The target is a bacterial DUF2007 domain-containing protein. Its site is the exposed edge of a beta sheet, together with the adjoining sheet face and a nearby helix.

Target sequence: MGLLNYTTSISTEKTVNEIQSALAKAGARAVLHEYDGFGHVAALSFRIQTQFGEIAFRLPANIEAVKRILKKQALTGKIPRRYADDIDQATRTAWRILKDWLLAQSALIETGMATVEQVFLPYAQNASGLTLYEALIEKKFAGLALPAPKDSKVVRLQEAGA

Starting minibinder, 77 residues: MKYRRHTITLLRDEDDDDGGDLQITFEKPEDGRVRIVVEPSDDDDDYFDVRLPDGSVYYLTRDELAEFQALLDLVNR

Structure prediction before any mutation:
């Protein structure tokens, strides 16, 4: 079974327009695209007014992760081999995945099932420019991560002559 | 000097006379800031001439200028 949207023929341009329309519906009035040194979008940033004031958000766009997975799936026979090095297809796929996620978030906001700050919380930027997720990564999720289950079926019966 | 491309898209209503979204693309140096020059437009009191370092000029409303500057501040931080 291949990666979601791996066969899409929908252009990146059309998909970007859909993303920007969804962000506008969520209250963004401008969108910043940051590009890496290879010409691929590295991040999307936007600002939205919330009940707590204006918050800036940064969404990573990791097209390289999609390229890597499609190559792996093609070389292991899960999808046709032509996808192993089809960079244009990987780019279209990455944008469609991001769009699908964003449209689902837009629906949660529109229905009132969630607020804008709820759905984008991991991407909210602090004054230093770190997102909440990045800040939690730096602290290794201290205060949130549960301890690993103890492998505790072993009972020490040393003095009993076990 | 290394530069990274950035694009700010101003999201305009479909019914605007300007014909949809406006995209402004510029290069940011890794060790510098992007500076713009802003002047009121000669042609329309509601617009500002915004000049990028490459010499390109864009015509923005007051609200659009505020949005562009806010995102540019994220770039320059």
């Amino acid at each position: 079974m291949g990666l979601l949207n791996y066969t899409t023929s929908i252009s990146t341009e059309k998909t970007v327009n859909e993303i920007q329309s969804a962000l506008a519906k969520a209250g963004a009035r401008a969108v910043l695209h940051e590009y890496d040194g290879f010409g691929h979008v590295a991040a999307l940033s936007f600002r939205i007014q919330t009940q707590f004031g204006e918050i800036a958000f940064r969404l990573p766009a990791n097209i390289e992760a999609v390229k890597r997975i499609l190559k792996k799936q093609a070389l292991t026979g899960k999808i046709p081999r032509r996808y192993a090095d089809d960079i244009d297809q990987a780019t279209r796929t990455a944008w469609r995945i991001l769009k699908d996620w964003l449209l689902a978030q837009s629906a949660l906001i529109e229905t009132g099932m969630a607020t804008v700050e709820q759905v984008f919380l991991p991407y909210a930027q602090n004054a230093s420019g770190l997102t909440l997720y990045e800040a939690l990564i730096e602290k290794k999720f201290a205060g949130l991560a549960l301890p690993a289950p103890k492998d505790s079926k072993v009972v020490r019966l040393q003095e009993a002559g076990a | 000097m290394k530069y990274r491309r950035h694009t700010i898209t101003l999201l305009r209503d479909e019914d605007d006379d300007d014909g949809g979204d406006l995209q402004i693309t510029f290069e940011k140096p890794e060790d510098g800031r992007v500076r713009i020059v802003v002047e009121p437009s000669d042609d329309d009191d509601d617009y500002f001439d915004v000049r990028l370092p490459d010499g390109s000029v864009y015509y923005l409303t007051r609200d659009e200028l505020a949005e562009f500057q806010a995102l540019l501040d994220l770039v320059n931080r």

However plausible, the structures and binding effects described here are computed, not measured.

The binder's first strand pairs with the target's edge: binder Arg5, Thr7, Thr9 and loop residue Leu11 make backbone hydrogen bonds to target Tyr35, His33, Val31 and Arg29, respectively. The binder's helix lies across the sheet face, covering target Leu32, Arg47 and Ala56. Each round modifies the template, meaning the best design so far.

Carrying Thr7Ser in round 1, the design is predicted to be a stronger binder than the start. Serine keeps the backbone pairing with target His33 and adds a side-chain hydrogen bond to it, which may account for the gain. This becomes the template.

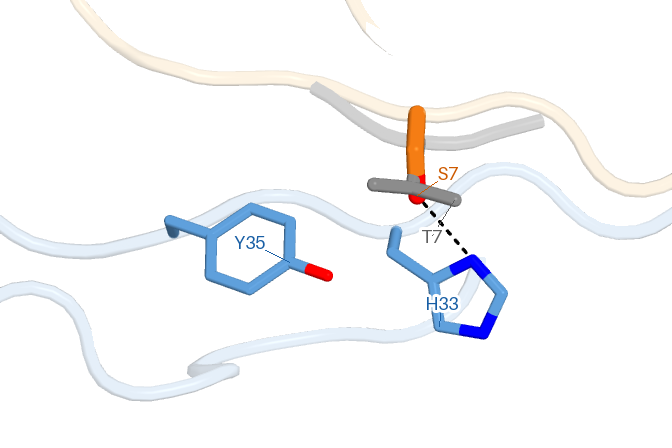
Thr7Ser, with the old side chain gray, the new one orange, and target His33 and Tyr35 blue. These views use one predicted model apiece and draw its polar contacts as dashes; the discussion ignores those that don't recur across predictions.

Round 2 brings Ile8Asn/Leu10Arg/Glu67Phe/Arg77Phe, and the predicted binding verdict is much worsened. No reliable bound arrangement emerges. In the template, binder Ile8 rests on target Leu32, Glu67 forms salt bridges with target Arg29 and Arg47, and Arg77 hydrogen-bonds to target Gln125 and Asn126. The replacements plausibly undermine all of these, but none can be singled out.

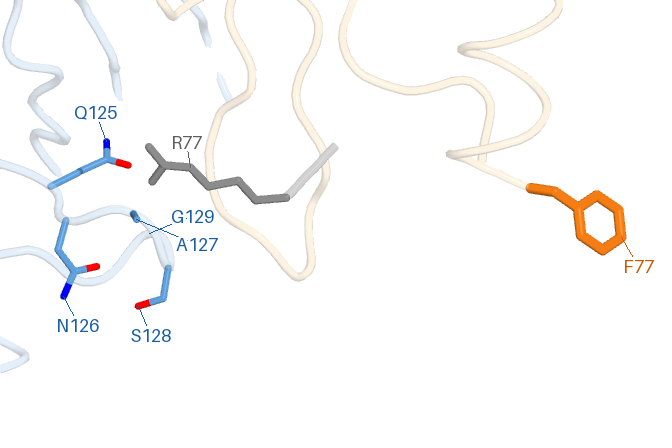
Arg77Phe, laid onto the earlier design's pose, beside target Gln125 through Gly129.

For Leu11Tyr in round 3, the computed call is that binding is down. The binder's leucine nestles between target helix residues Gln20 and Ala24 and the stretch from Ala28 to Val31. Tyrosine gains a hydrogen bond to the target Gln20 backbone but loses Ala30, suggesting that the larger ring fits this niche less well.

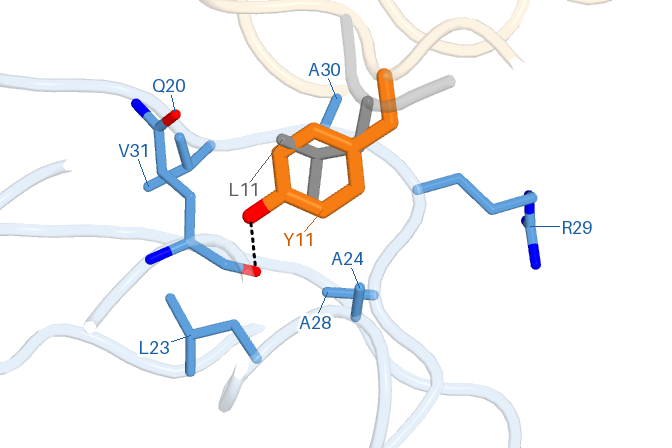
Leu11Tyr among target Gln20, Leu23, Ala24 and Ala28 through Val31.

In round 4, Lys2Arg/His6Phe/Asp21Pro/Asp43Glu is expected to raise affinity. Of the new residues, only Phe6 touches the target steadily, lying against its Leu32 and Glu34 as histidine did. A nonpolar ring may suit that leucine better, though the three loop replacements could contribute through the binder's fold. All four enter the template, in which binder Ser7 now directs its hydroxyl to target Tyr35.

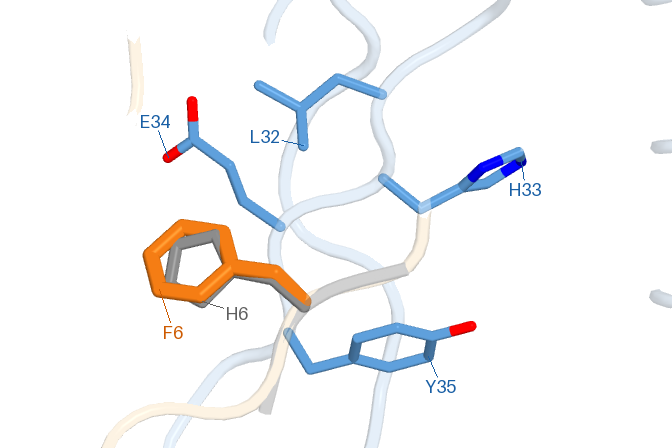
His6Phe beside target Leu32, His33, Glu34 and Tyr35.

The round 5 binder, with Ser7Thr/Leu10Phe/Leu11Pro/Leu71Phe, is modelled as a far weaker hit than the template. Pro11 has no amide hydrogen to donate, and it loses the backbone bond to target Arg29 along with most of the niche. In the binder helix, Phe71 reaches target Ser45 and Phe46, while Val75 comes off target Leu32. Either disturbance could be costly.

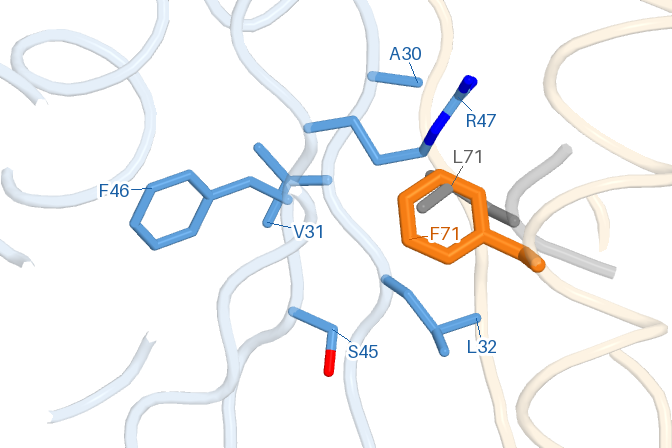
Leu71Phe with target Ala30 through Leu32 and Ser45 through Arg47.

Carrying Leu11Gln in round 6, the design is predicted to be a weaker binder than the template. The backbone bond to target Arg29 survives, but contact with target Gln20, Ala28, Ala30 and Val31 goes. A polar amide seems a poor substitute for leucine in this largely nonpolar niche.

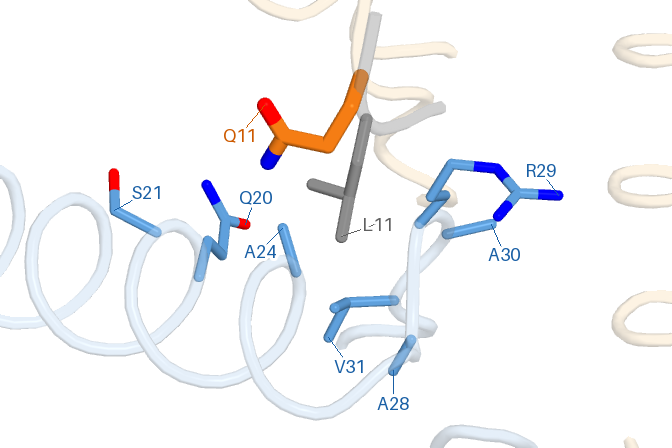
Leu11Gln near target Gln20, Ala24 and Ala28 through Val31.

For Phe6Arg/Thr9Leu/Ala70Tyr/Arg77His in round 7, the predicted verdict is sharply worsened binding. Binder position 9 shifts from target Gln20 to His33, His77 has no lasting partner, and Arg6 sets a charge near target Leu32. Tyr70 adds target Ala56, while neighbouring Leu71 loses target Arg47. The damage may be cumulative.

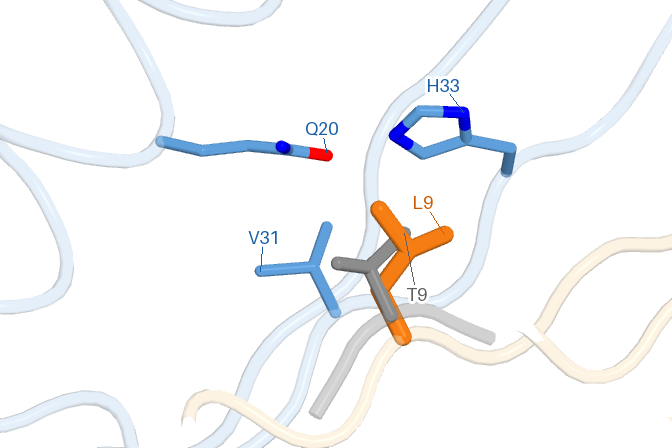
Thr9Leu beside target Gln20, Val31 and His33.

The computed call for Ser7Met in round 8 is that binding is about flat. Methionine keeps the backbone pairing and lies along target His33 and Tyr35, giving up the hydrogen bond to the latter. That packing may compensate, so a hydroxyl here appears dispensable. The template keeps serine.

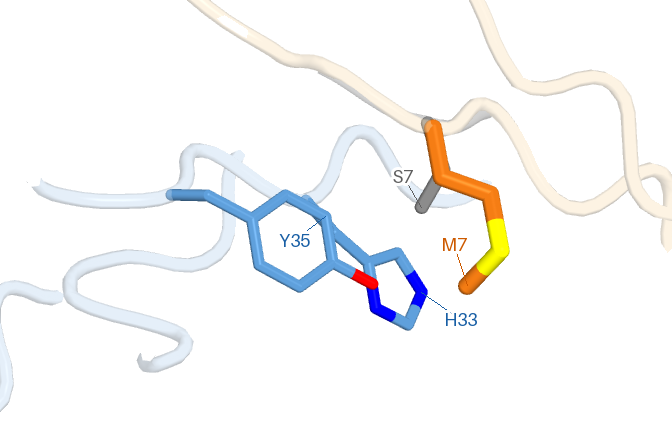
Ser7Met with target His33 and Tyr35.

In round 9, Arg4Ser/Ile8Leu/Leu71Met/Leu74Lys is expected to lower affinity greatly. Binder Arg4's salt bridge to target Glu34 disappears, and Met71 keeps target Leu32 and gains Phe46 but loses Ala30, Val31 and Arg47. Lys74 exchanges nonpolar contact with target Ala56 for hydrogen bonds to Ser45 and Gln125, which apparently cannot repay the combined losses.

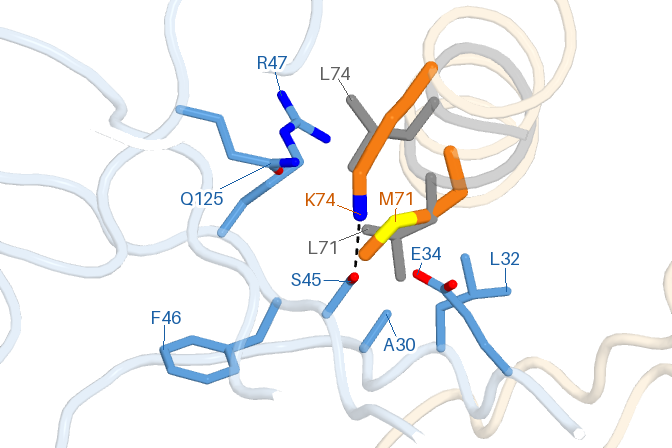
Leu71Met/Leu74Lys near target Ala30, Leu32, Ser45, Phe46, Arg47 and Gln125.

With Phe6Tyr/Leu10Val/Leu11Met/Leu71Phe, the round 10 binder is predicted to be a much weaker hit. Met11 fills the niche incompletely, missing target Ala28 and Val31. Phe71 touches more of the sheet than leucine does, yet binder Val75 again leaves target Leu32, hinting that the ring disturbs how the helix sits.

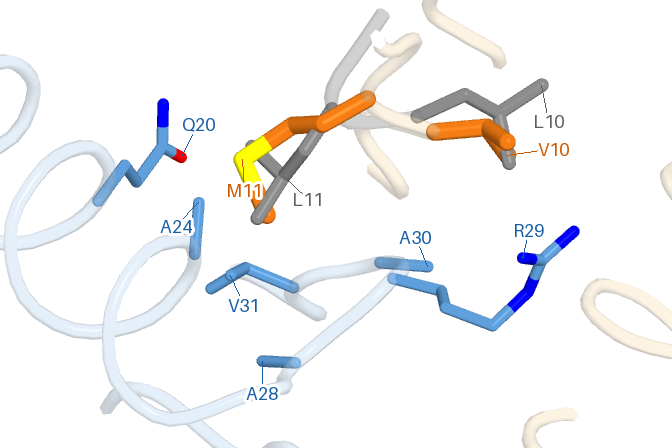
Leu10Val/Leu11Met with target Gln20, Ala24 and Ala28 through Val31.

Carrying Phe6Tyr/Ile8Leu/Leu10Ile/Leu71Val in round 11, the design is modelled as a weaker binder than the template. The strand replacements keep their partners, but the shorter Val71 retains only target Leu32, and binder Leu11 slips from target Ala28 and Val31. Lost reach at position 71 is a likely cause, though it is not tested alone.

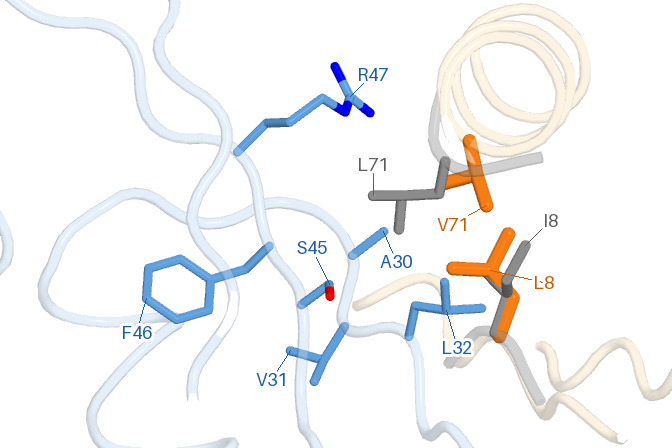
Ile8Leu/Leu71Val with target Ala30 through Leu32 and Ser45 through Arg47.

Round 12 tries Glu67Asp, and the modelled binding verdict is steady. The shorter acid on the binder helix holds its salt bridge to target Arg29 and loses the one to Arg47, which therefore seems to add little. Glutamate stays in the template.

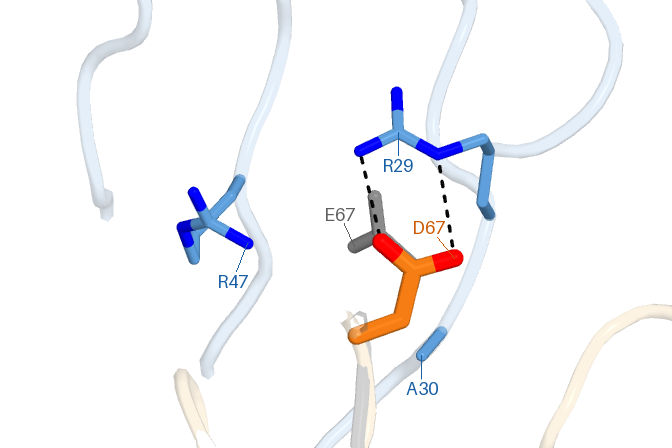
Glu67Asp beside target Arg29, Ala30 and Arg47.

For Phe6Glu/Ile8Gln/Leu10Gln/Leu71Phe in round 13, the computed call is that binding is far down. The binder cannot be placed with confidence, so its new contacts are unknown. Binder Phe6 and Ile8 normally help Leu71 bury target Leu32, and making them polar plausibly dismantles that cluster.

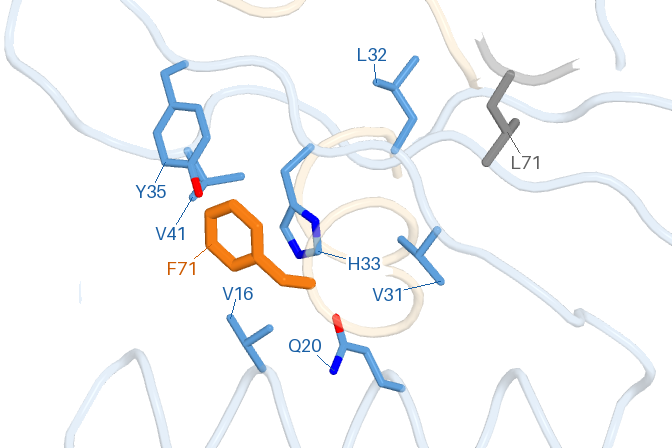
Leu71Phe, laid onto the earlier design's pose, with target residues including Val31, Leu32, His33 and Tyr35.

In round 14, Arg5Ile/Thr9Tyr/Gln23Leu/Ala70Glu is expected to cut affinity severely. The contacts do not explain this well: the strand pairing persists, Tyr9 adds target Val16 and His33, and Glu70 still meets target Arg47, though without a salt bridge. Position 23, on the binder's second strand, loses only a glancing touch on target Tyr35.

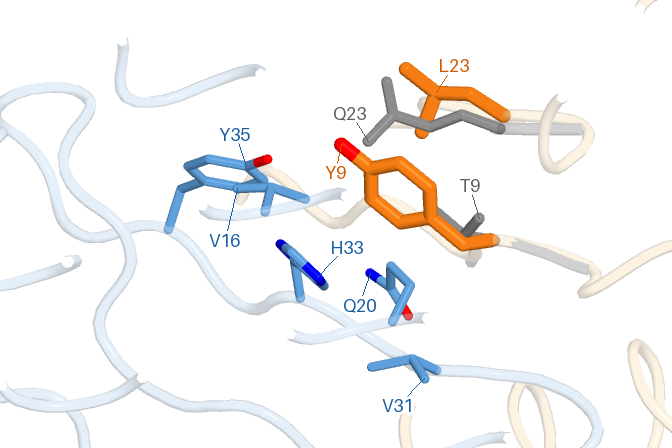
Thr9Tyr/Gln23Leu with target Val16, Gln20, Val31, His33 and Tyr35.

The round 15 binder, with Thr9Ala, is predicted to be a hit comparable to the template. Alanine loses contact with target Gln20 but keeps the backbone bond to Val31, suggesting that the main chain does the work here. Threonine is retained.

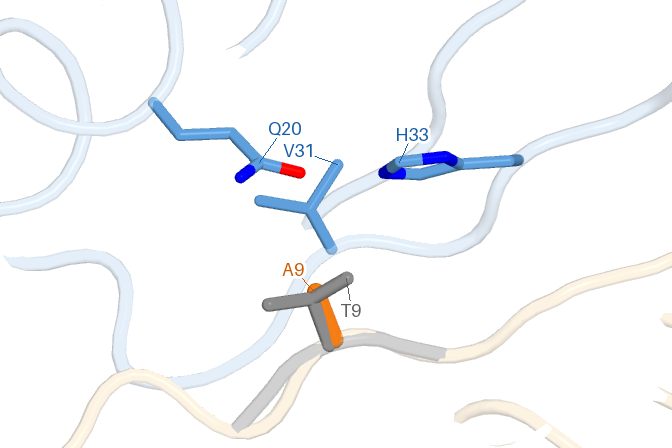
Thr9Ala beside target Gln20, Val31 and His33.

Carrying Phe6Tyr in round 16, the design is expected to bind much as the template does, and phenylalanine stays. Either ring lies against target Leu32 and Glu34. This tolerance suggests that the losses in rounds 10 and 11 involve the accompanying replacements.

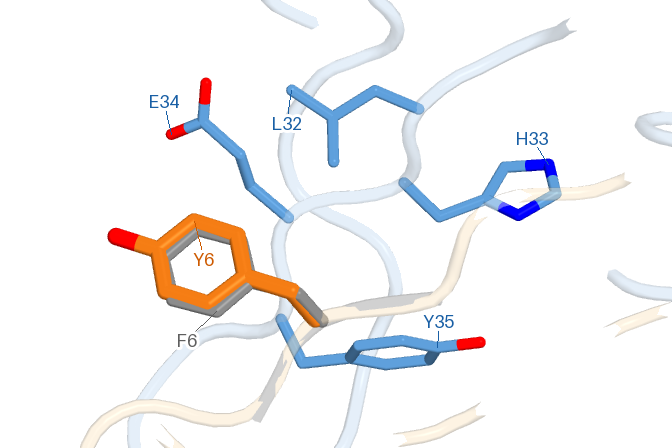
Phe6Tyr beside target Leu32, His33, Glu34 and Tyr35.

The best design overall is the round 4 template, carrying Lys2Arg/His6Phe/Thr7Ser/Asp21Pro/Asp43Glu. It is predicted to bind better than the start, with a confidently modelled interface.

Final sequence: MRYRRFSITLLRDEDDDDGGPLQITFEKPEDGRVRIVVEPSDEDDDYFDVRLPDGSVYYLTRDELAEFQALLDLVNR

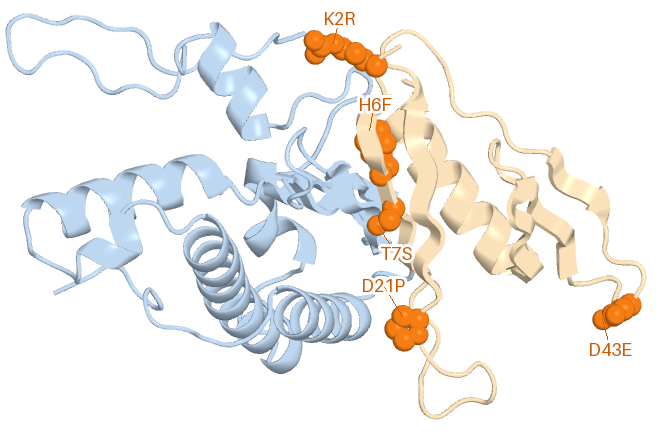
The final complex, with the target pale blue, the binder pale orange, and side chains that differ from the start as orange spheres.

The predictions favor a binder that extends the target's sheet through backbone bonds at binder positions 5, 7, 9 and 11. Position 11 prefers leucine, whose branched, nonpolar shape appears to suit the niche beside target Ala24 better than tyrosine or glutamine. Serine beats threonine at position 7, with methionine comparable to serine. Threonine or alanine serves at position 9, where larger residues appear only in losing combinations.

On the sheet face, the predictions favor a hydrophobic cover for target Leu32: phenylalanine or tyrosine at binder position 6, with Ile8, Leu71 and Val75, and Leu74 nearby on target Ala56. Either acid at binder position 67 can pair with target Arg29. Avoid proline at position 11, polar residues in the hydrophobic cover, and reshaping Leu71, bearing in mind that these cautions rest on rounds with several replacements at once.